Scientist: The target is a KaiB domain-containing protein: MNEPSSTTGFEAALRDRAQQAYVLRLYVVGLTPASQRAIMRLREICEQHLAGRYQLEVIDIHLQPELAAEADIIATPTLLRLLPEPVVRIVGDLADNHRVLVGLDLRPDE

The starting antibody Fv, numbered sequentially along each chain, is: VH: QVQLKESGPGLVAPSQSLSITCTVSGFSLTYSIVNWVRQPPGKGLEWLGMIWFSGSTYYNSALKSRLSISKDNSKSQVFLKMNSLHTDDTARYYCARDVHGYASYWGQGTTLTVSS VL: DIQMTQSPASLSASVGETVTITCRASGNIDILAAWYQQKQGKSPQLLVYYDFLLLDGVPSRFSGSGSGTQYSLKINSLQPEDFGSYYCQHSDDNSSTFGGGTKLEIK

The two are predicted to dock like this:
């Protein structure tokens, strides 16, 4: 039974799509200079494009070794977009701002 | 469900030794880092040391000569020993499990009073 | 060893106000700062790690920032449940140090 019940329901759905939350996870191995740059790059991207509507978790496999096998991590850094679906996996050079924006389905300067 | 519980003597005389046991459940010491932290009454938090899943230990440099941390993976227990107690060692003692490299799961703590 | 100098030691504020608590590290700690909340009679709770990352369930009115030797925790639009003590922490693979703490009181 999925019928539109009112105009307010339609307007709420539009607001939900525009304000959809992002859930992101970054895997690193140790806090190397490359790992630090990746974390800071993601902070910049998230604050610029997703302010107030993201959650970012960073997992250091050096500190939590059991998580590498569970997440099927074969290279680091690896960024996962867990929400919105579908899940996206971005592997490799996360300092490339454009590659990260494309992988997160974000437009430059938006 | 992750839980940590500290158990210690409560009251100890100066110059004696402290032994506190942290009993854990809901996670394994073979992949976890556990910290020891204390808090004197009305004062702030003081890190004492930690034990890695490998068994490697690290200590607050100011207290290192008096501290020893060990564990028994099979009993799910972490041990804190402190020698040569002073009245200044009166505090609530916590064990805490690291997540993300920081103490995320804490026990309720156990109070130690050092008094003659 | 890194020392963390936290200020202020105590702070009074009203519900709805915005407050900022600061820590100065004795050396460059980059992304190794964390922040904890401790309510009276309770164990500490981690709020922020790696300078700015909020733990799951932490309200978005909390934010961490800083770099180098200067770090801050900002609490926007204070709520009654935010009153208590706050601690910054530096931690790496070998060592850890807490700041002296800030007692945040209502009024």
């Amino acid at each position: 039974m999925n019928e539109p019940s009112s105009t307010t329901g339609f307007e709420a759905a539009l607001r939900d799509r525009a304000q959809q939350a992002y859930v992101l996870r970054l895997y690193v191995v140790g806090l190397t200079p490359a790992s630090q740059r990746a974390i800071m790059r993601l902070r910049e991207i998230c604050e610029q494009h997703l302010a107030g509507r993201y959650q970012l978790e960073v997992i250091d496999i050096h500190l939590q070794p059991e998580l590498a096998a569970e997440a099927d991590i074969i290279a680091t850094p690896t960024l996962l977009r867990l929400l919105p679906e579908p899940v996206v996996r971005i592997v490799g050079d996360l300092a490339d701002n454009h590659r990260v924006l494309v992988g997160l389905d974000l437009r430059p300067d938006e | 469900q992750v839980q940590l519980k500290e158990s210690g003597p409560g009251l100890v005389a100066p110059s004696q030794s402290l032994s506190i046991t942290c009993t854990v459940s809901g996670f394994s010491l073979t992949y976890s880092i556990v910290n020891w932290v204390r808090q004197p009454p009305g004062k702030g938090l003081e890190w004492l040391g930690m034990i890695w899943f490998s068994g490697s230990t690290y200590y607050n440099s100011a207290l290192k000569s008096r501290l020893s941390i060990s564990k028994d993976n099979s009993k799910s227990q972490v041990f804190l020993k402190m020698n040569s107690l002073h009245t200044d060692d009166t505090a609530r003692y916590y064990c805490a499990r690291d997540v993300h490299g920081y103490a995320s799961y804490w026990g309720q703590g156990t109070t130690l009073t050092v008094s003659s | 060893d890194i020392q963390m100098t936290q200020s202020p030691a105590s702070l009074s504020a009203s519900v709805g106000e915005t407050v900022t608590i600061t820590c100065r590290a004795s050396g460059n700690i980059d992304i190794l700062a964390a922040w904890y909340q401790q309510k009276q009679g309770k164990s500490p709770q981690l709020l922020v790690y790696y300078d700015f990352l909020l733990l799951d369930g932490v309200p978005s009115r909390f934010s961490g920032s800083g770099s180098g030797t200067q770090y801050s925790l900002k609490i926007n639009s204070l709520q009654p449940e935010d009153f208590g003590s706050y601690y910054c922490q530096h931690s790496d693979d070998n060592s850890s140090t807490f700041g002296g703490g800030t007692k945040l009181e209502i009024k």

Colleague: Every structure and effect on binding here comes from computation rather than experiment.

Scientist: Heavy Tyr31 rests against target Glu66, and light Leu53 against target Leu56 and Val58. What is predicted for binding with heavy Y31E and light L53M?

Colleague: Decline, and a large one. No reliable pose emerges, so contacts cannot tell us which mutation is responsible.

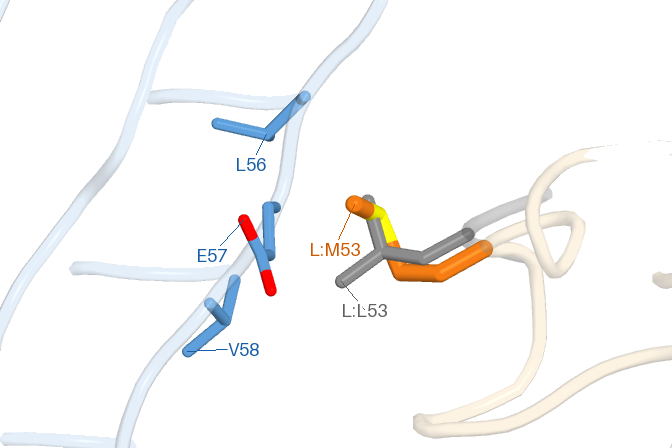
Light L53M beside target Leu56, Glu57 and Val58, with the old side chain gray, the new orange and target residues blue. Each close-up shows one of several predicted models, with close polar atoms joined by dashes; a bond that most other predictions lack is treated as absent in the text.

Scientist: Light Tyr49, in the framework, hydrogen-bonds to the target's Val58 backbone, and light Asp56 grazes target Gln55. Do light Y49L and D56N improve predicted binding?

Colleague: No, it falls sharply, and the pose is uncertain. Leucine cannot make that hydrogen bond, which may contribute.

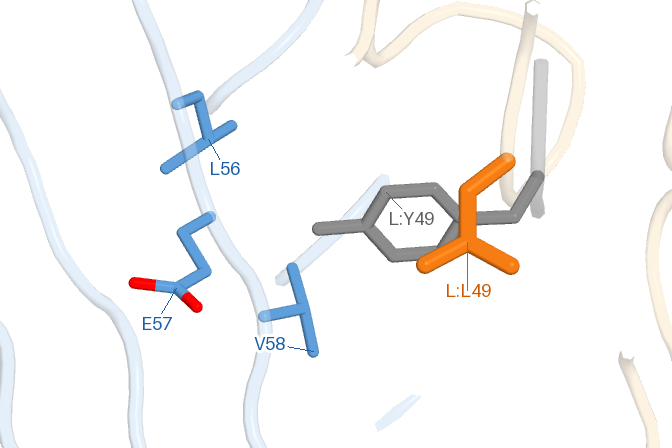
Light Y49L laid onto the earlier pose, near target Leu56, Glu57 and Val58.

Scientist: Heavy Phe53 touches target Leu63 and Pro65. Heavy His100 touches target Glu57 and hydrogen-bonds with Val58 and Gln64. Is the heavy F53R, H100K mutant predicted to bind worse?

Colleague: No, they're comparable, so the baseline stays. Heavy Lys100 forms a salt bridge with target Glu57, and heavy Arg53 bonds to the target's His62 backbone. However, heavy Tyr31 and Trp52 lose packing, so gains and losses may cancel.

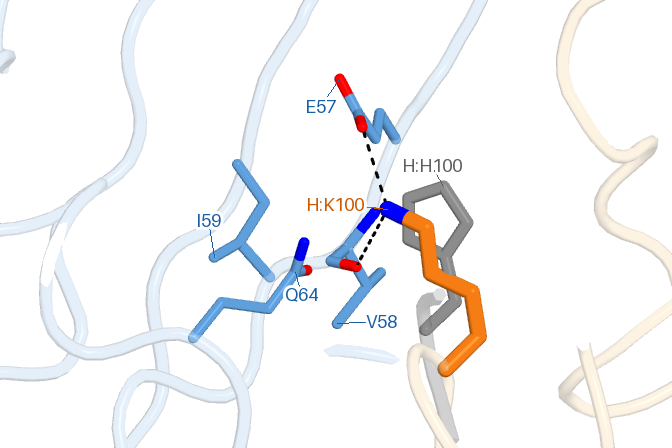
Heavy H100K with target Glu57, Val58, Ile59 and Gln64.

Scientist: Light Ile31 sits against target Leu31, Gln36, Ile39 and Met40. What is the predicted effect of light I31F?

Colleague: Improvement, making this the baseline. The ring meets the same residues and probably fills this largely hydrophobic patch better. Heavy His100 also gains a hydrogen bond to target Glu57, and light Phe52 reaches target Met40.

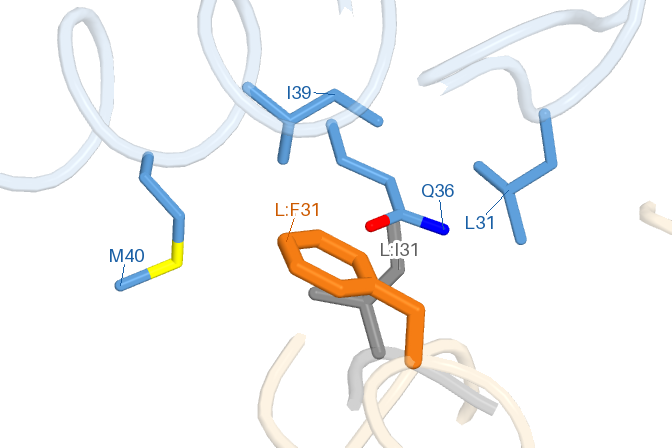
Light I31F with target Leu31, Gln36, Ile39 and Met40.

Scientist: Heavy Gly101 only brushes target Leu63, as light Asp30 does target Gln36. Do heavy G101H and light D30G improve modelled binding?

Colleague: Yes, and both carry forward. The pose shifts, with heavy His101 packing against target Leu31, Asp60 and Leu63 and hydrogen-bonding to Asp60. Heavy Ile33 replaces heavy Trp52 against target Leu63. Light Gly30 makes no lasting contact, so the histidine seems the likelier contributor, though it isn't isolated.

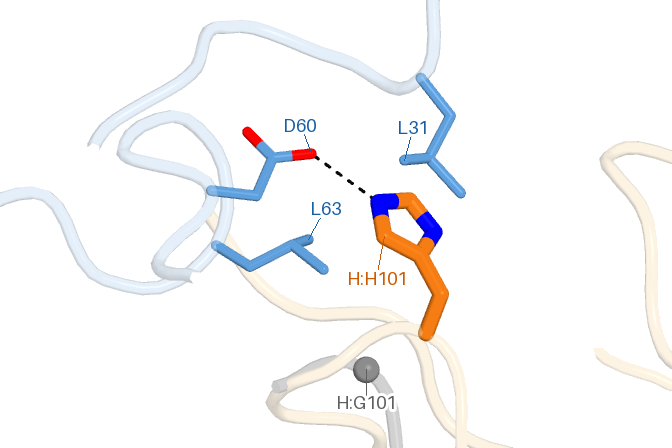
Heavy G101H with target Leu31, Asp60 and Leu63.

Scientist: Heavy Tyr31 now touches target Pro65, heavy Phe53 touches target His62 and Leu63, and light Ala33 has no stable contact. Is predicted binding worse with heavy Y31H, heavy F53Y and light A33V?

Colleague: No, it's better, and all three join the baseline. Both heavy positions keep their packing, while light Val33 stays unengaged. The hydroxyl of heavy Tyr53 adds a hydrogen bond to target His62, a plausible reason, although the other mutations may share the credit.

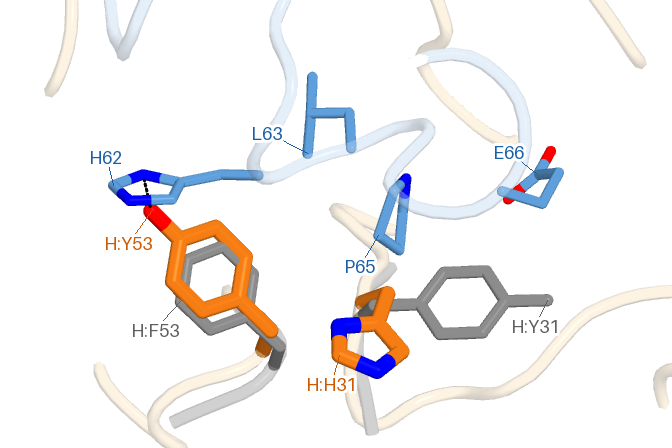
Heavy Y31H and F53Y with target His62, Leu63, Pro65 and Glu66.

Scientist: Heavy Y53Q replaces that tyrosine, and light D51A replaces an aspartate salt-bridged to target Arg43. What is predicted for the pair?

Colleague: Decline. Heavy Gln53 only skims target His62 and Leu63, and light Ala51 hardly reaches target Arg43. Losing the ring's contacts, the charge pair or both could explain it.

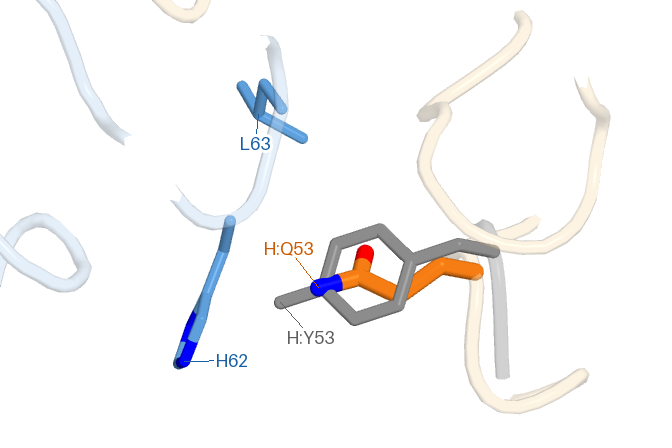
Heavy Y53Q with target His62 and Leu63.

Scientist: Heavy His100 touches target Glu57 and bonds to the Val58 backbone, while light Leu53 covers target Leu56 and Val58. Do heavy H100F and light L53Y improve computed binding?

Colleague: No, it drops steeply. Heavy Phe100 packs against target Glu57 and Val58, but its ring cannot supply the hydrogen bond. Light Tyr53 keeps only target Leu56, and light Tyr49 loses its backbone bond too. This strand probably needs polar partners as well as packing.

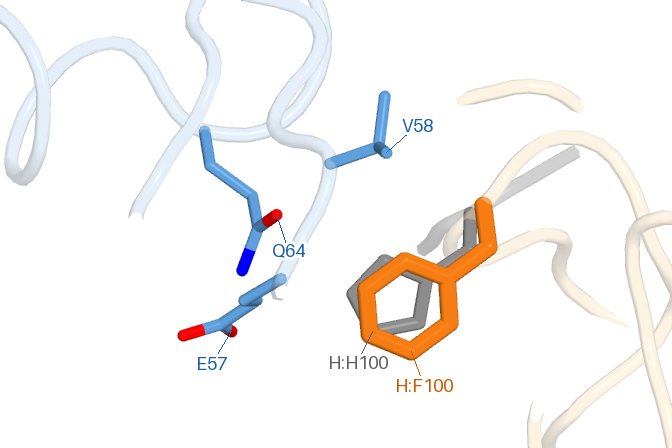
Heavy H100F with target Glu57, Val58 and Gln64.

Scientist: Light Phe31 lies against target Gln36, Ile39 and Met40, and light Leu32 grazes target Leu31 and Gln36. Is the light F31Y, L32I mutant expected to bind worse?

Colleague: Yes, far worse. Light Tyr31 now lies against target Met40 and Arg43, leaving Gln36 and Ile39 to light Ile32. Light Tyr49 and Leu53 both lose target Val58. The added hydroxyl may suit the hydrophobic patch poorly, or isoleucine's branching may disturb the loop.

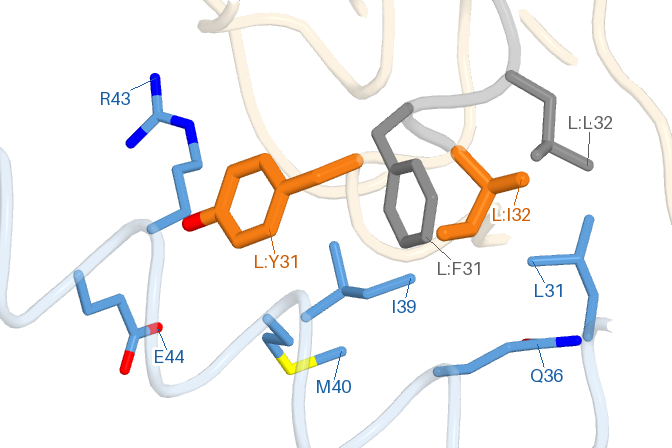
Light F31Y and L32I with target Gln36, Ile39, Met40 and Arg43.

Scientist: Light Tyr49 bonds to the target's Val58 backbone in the baseline. What is predicted for light Y49M alone?

Colleague: Decline, by a wide margin. Methionine finds no stable contact, and light Leu53 slips off target Val58. New contacts elsewhere, with target Gly30 and Arg43, apparently cannot replace the hold on the strand.

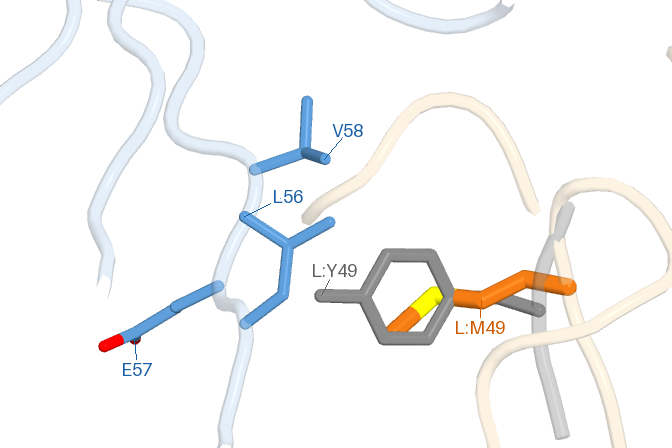
Light Y49M with target Leu56, Glu57 and Val58.

Scientist: Does light Y49Q, a polar replacement for that same backbone partner, improve predicted binding?

Colleague: No, it is also far below the baseline. Glutamine makes no lasting contact, and light Leu53 again loses target Val58. Polarity alone seems insufficient: tyrosine's rigid ring probably holds its hydroxyl at the necessary distance.

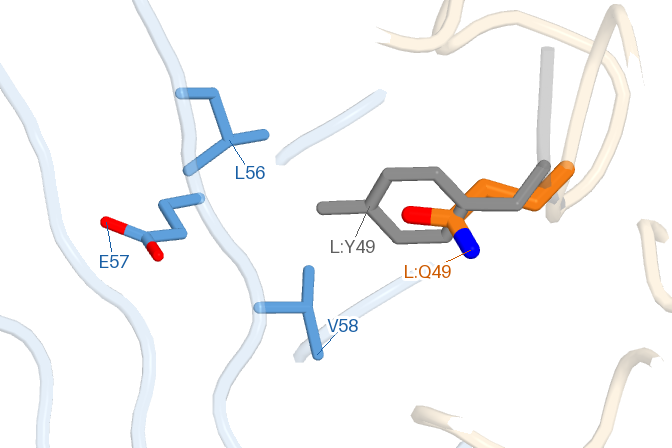
Light Y49Q with target Leu56, Glu57 and Val58.

Scientist: Light Tyr50 touches target Leu31, Ile39 and Val58; light Phe52, target Arg43 and Leu56; and light Leu53, target Leu56 and Val58. Is modelled binding worse with light Y50Q, F52Y and L53I?

Colleague: Yes, much worse. In a shifted pose, light Gln50 and Tyr52 bond to the target backbone at Val58 and Leu56 respectively, and light Ile53 meets target Glu57. Heavy His100 loses its backbone bond, and light Phe31 leaves target Gln36 and Met40. The new bonds seemingly don't repay that disruption.

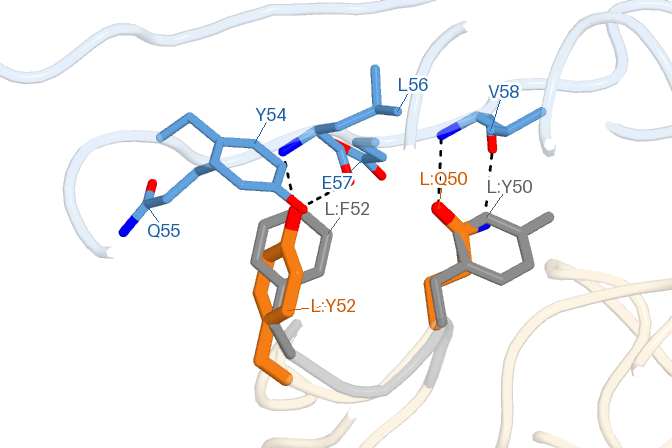
Light F52Y and Y50Q near target Tyr54 through Val58, with the old binder laid onto the new pose.

Scientist: Light Leu32 brushes target Leu31 and Gln36, and light Asp51 pairs with target Arg43. What is the predicted consequence of light L32R with D51V?

Colleague: Decline, a severe one, with no trustworthy pose to interpret. Removing an acid and adding a base might disfavor the approach to target Arg43.

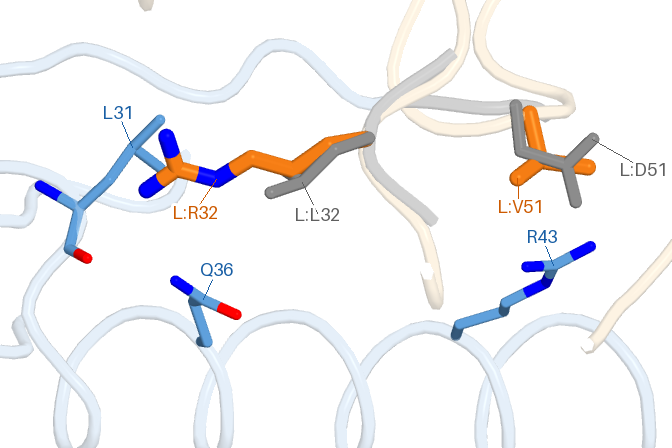
Light L32R and D51V laid onto the earlier pose, near target Leu31, Gln36 and Arg43.

Scientist: Heavy His100 engages target Glu57 and Val58; heavy His101, target Leu31, Asp60 and Leu63; and light Phe31, target Gln36, Ile39 and Met40. Do heavy H100K, heavy H101Q and light F31I improve predicted binding?

Colleague: No, it declines. Heavy Lys100 gains a salt bridge to target Glu57, but heavy Gln101 keeps only target Leu63, and heavy Tyr53 loses target His62. Light Ile31 still covers its patch, though it reverses an earlier gain. Together these changes may outweigh the charge pair.

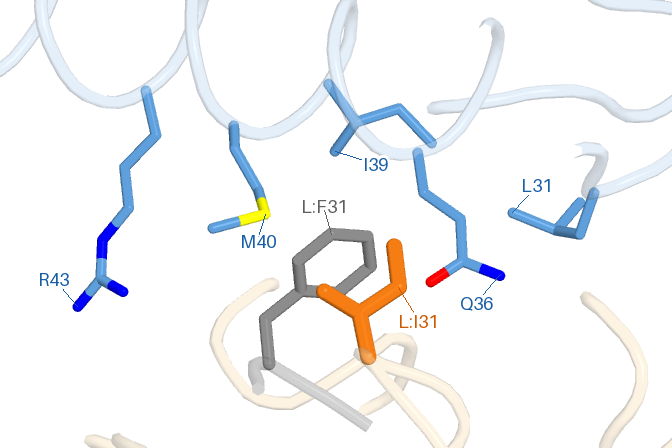
Light F31I with target Leu31, Gln36, Ile39 and Met40.

Scientist: Heavy Val99 rests on target Gln64, and light Phe31 on that same helical patch. Is computed binding worse with heavy V99T and light F31M?

Colleague: Yes, far worse. Both new residues keep the old partners, so their own contacts don't explain it. The cost may be indirect, since light Asp51 loses its salt bridge and light Phe52 trades target Leu56 for Ile39.

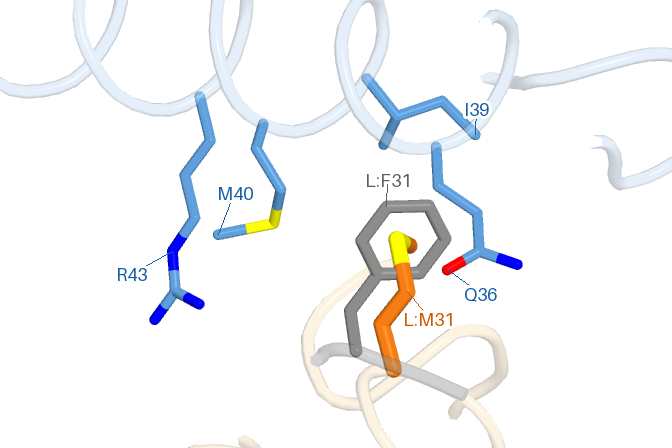
Light F31M with target Gln36, Ile39, Met40 and Arg43.

Scientist: Heavy Tyr53 bonds to target His62, heavy His101 bonds to target Asp60, and light Leu32 skims target Leu31 and Gln36. What is predicted for heavy Y53V, heavy H101F and light L32Y?

Colleague: Decline, again large. The complex has no dependable pose. Neither heavy replacement can form those side-chain hydrogen bonds, but blaming that is conjecture.

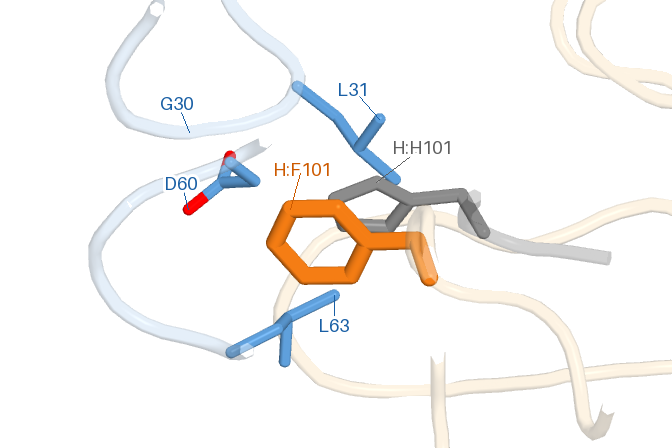
Heavy H101F with target Gly30, Leu31, Asp60 and Leu63.

Scientist: Heavy His100 meets target Glu57 and the Val58 backbone, while light Phe52 touches target Arg43 and Leu56. Do heavy H100K and light F52W improve predicted binding?

Colleague: Yes, and this becomes the baseline. Both keep the old contacts. Lysine adds a salt bridge to target Glu57 and a hydrogen bond to target Gln64. Tryptophan reaches target Ile39 and hydrogen-bonds to target Tyr54, plausibly thanks to its larger ring and NH group. Earlier mutants containing this lysine brought no improvement, so tryptophan may matter, but neither mutation appears alone.

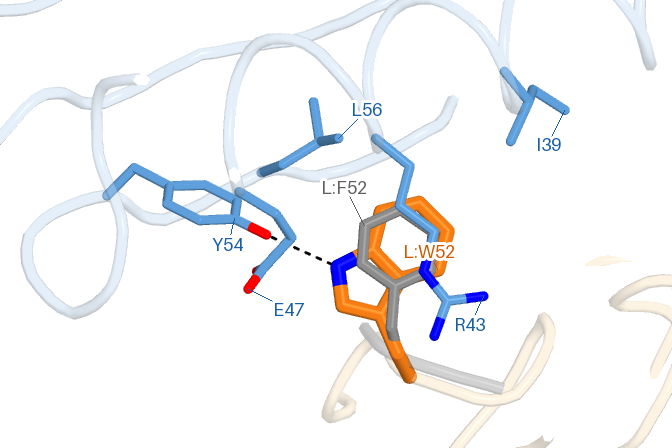
Light F52W with target Ile39, Arg43, Tyr54 and Leu56.

Scientist: Light Phe31 covers target Gln36, Ile39 and Met40; light Leu32 grazes target Leu31 and Gln36; and light Tyr50 spans target Leu31, Ile39 and Val58. Is the light F31L, L32V, Y50L mutant expected to bind worse?

Colleague: Yes, worse. Light Leu31 keeps the same partners, light Val32 has no stable contact, and light Leu50 retains only target Val58. The smaller side chains probably leave the hydrophobic surface less well covered.

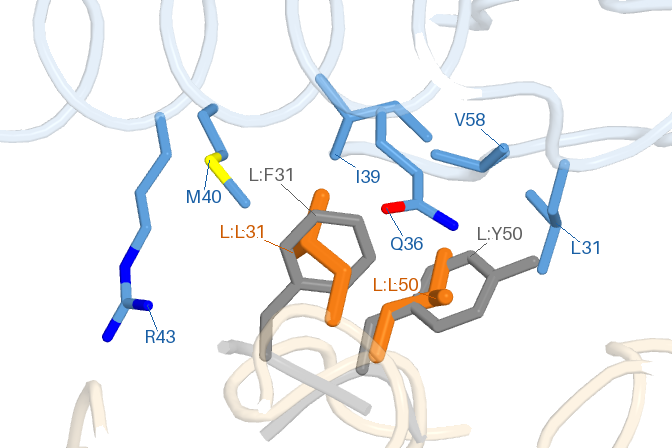
Light F31L and Y50L with target Leu31, Gln36, Ile39, Met40 and Val58.

Scientist: Which design is best overall?

Colleague: The one carrying heavy Y31H, F53Y, H100K and G101H with light D30G, I31F, A33V and F52W. It is predicted to bind far better than the start, with a confidently modelled interface: VH: QVQLKESGPGLVAPSQSLSITCTVSGFSLTHSIVNWVRQPPGKGLEWLGMIWYSGSTYYNSALKSRLSISKDNSKSQVFLKMNSLHTDDTARYYCARDVKHYASYWGQGTTLTVSS VL: DIQMTQSPASLSASVGETVTITCRASGNIGFLVAWYQQKQGKSPQLLVYYDWLLLDGVPSRFSGSGSGTQYSLKINSLQPEDFGSYYCQHSDDNSSTFGGGTKLEIK

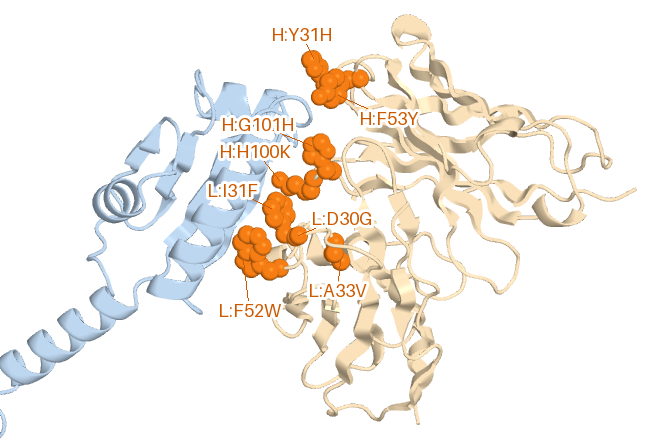
The whole final complex, with the target pale blue, the binder pale orange and side chains that differ from the start as orange spheres.

Scientist: What does this target want from a binder?

Colleague: The predictions favor aromatic rings against the target's helix around Ile39: light Phe31, Tyr50 and Trp52, with acidic light Asp51 facing target Arg43. Along the target's strand, they favor hydrogen-bond donors reaching the Val58 backbone, namely light Tyr49 and heavy Lys100, which also pairs with target Glu57. Light Leu53 supplies hydrophobic packing beside them. Around target Asp60, His62 and Leu63, they favor rings that both pack and hydrogen-bond, as heavy His101 and Tyr53 do.

Single mutations support only light Phe31 and Tyr49, so the rest is inferred from combinations. The predictions argue against replacing either, shrinking the other rings, removing the acid opposite target Arg43, or putting purely hydrophobic side chains where the target offers a hydrogen bond.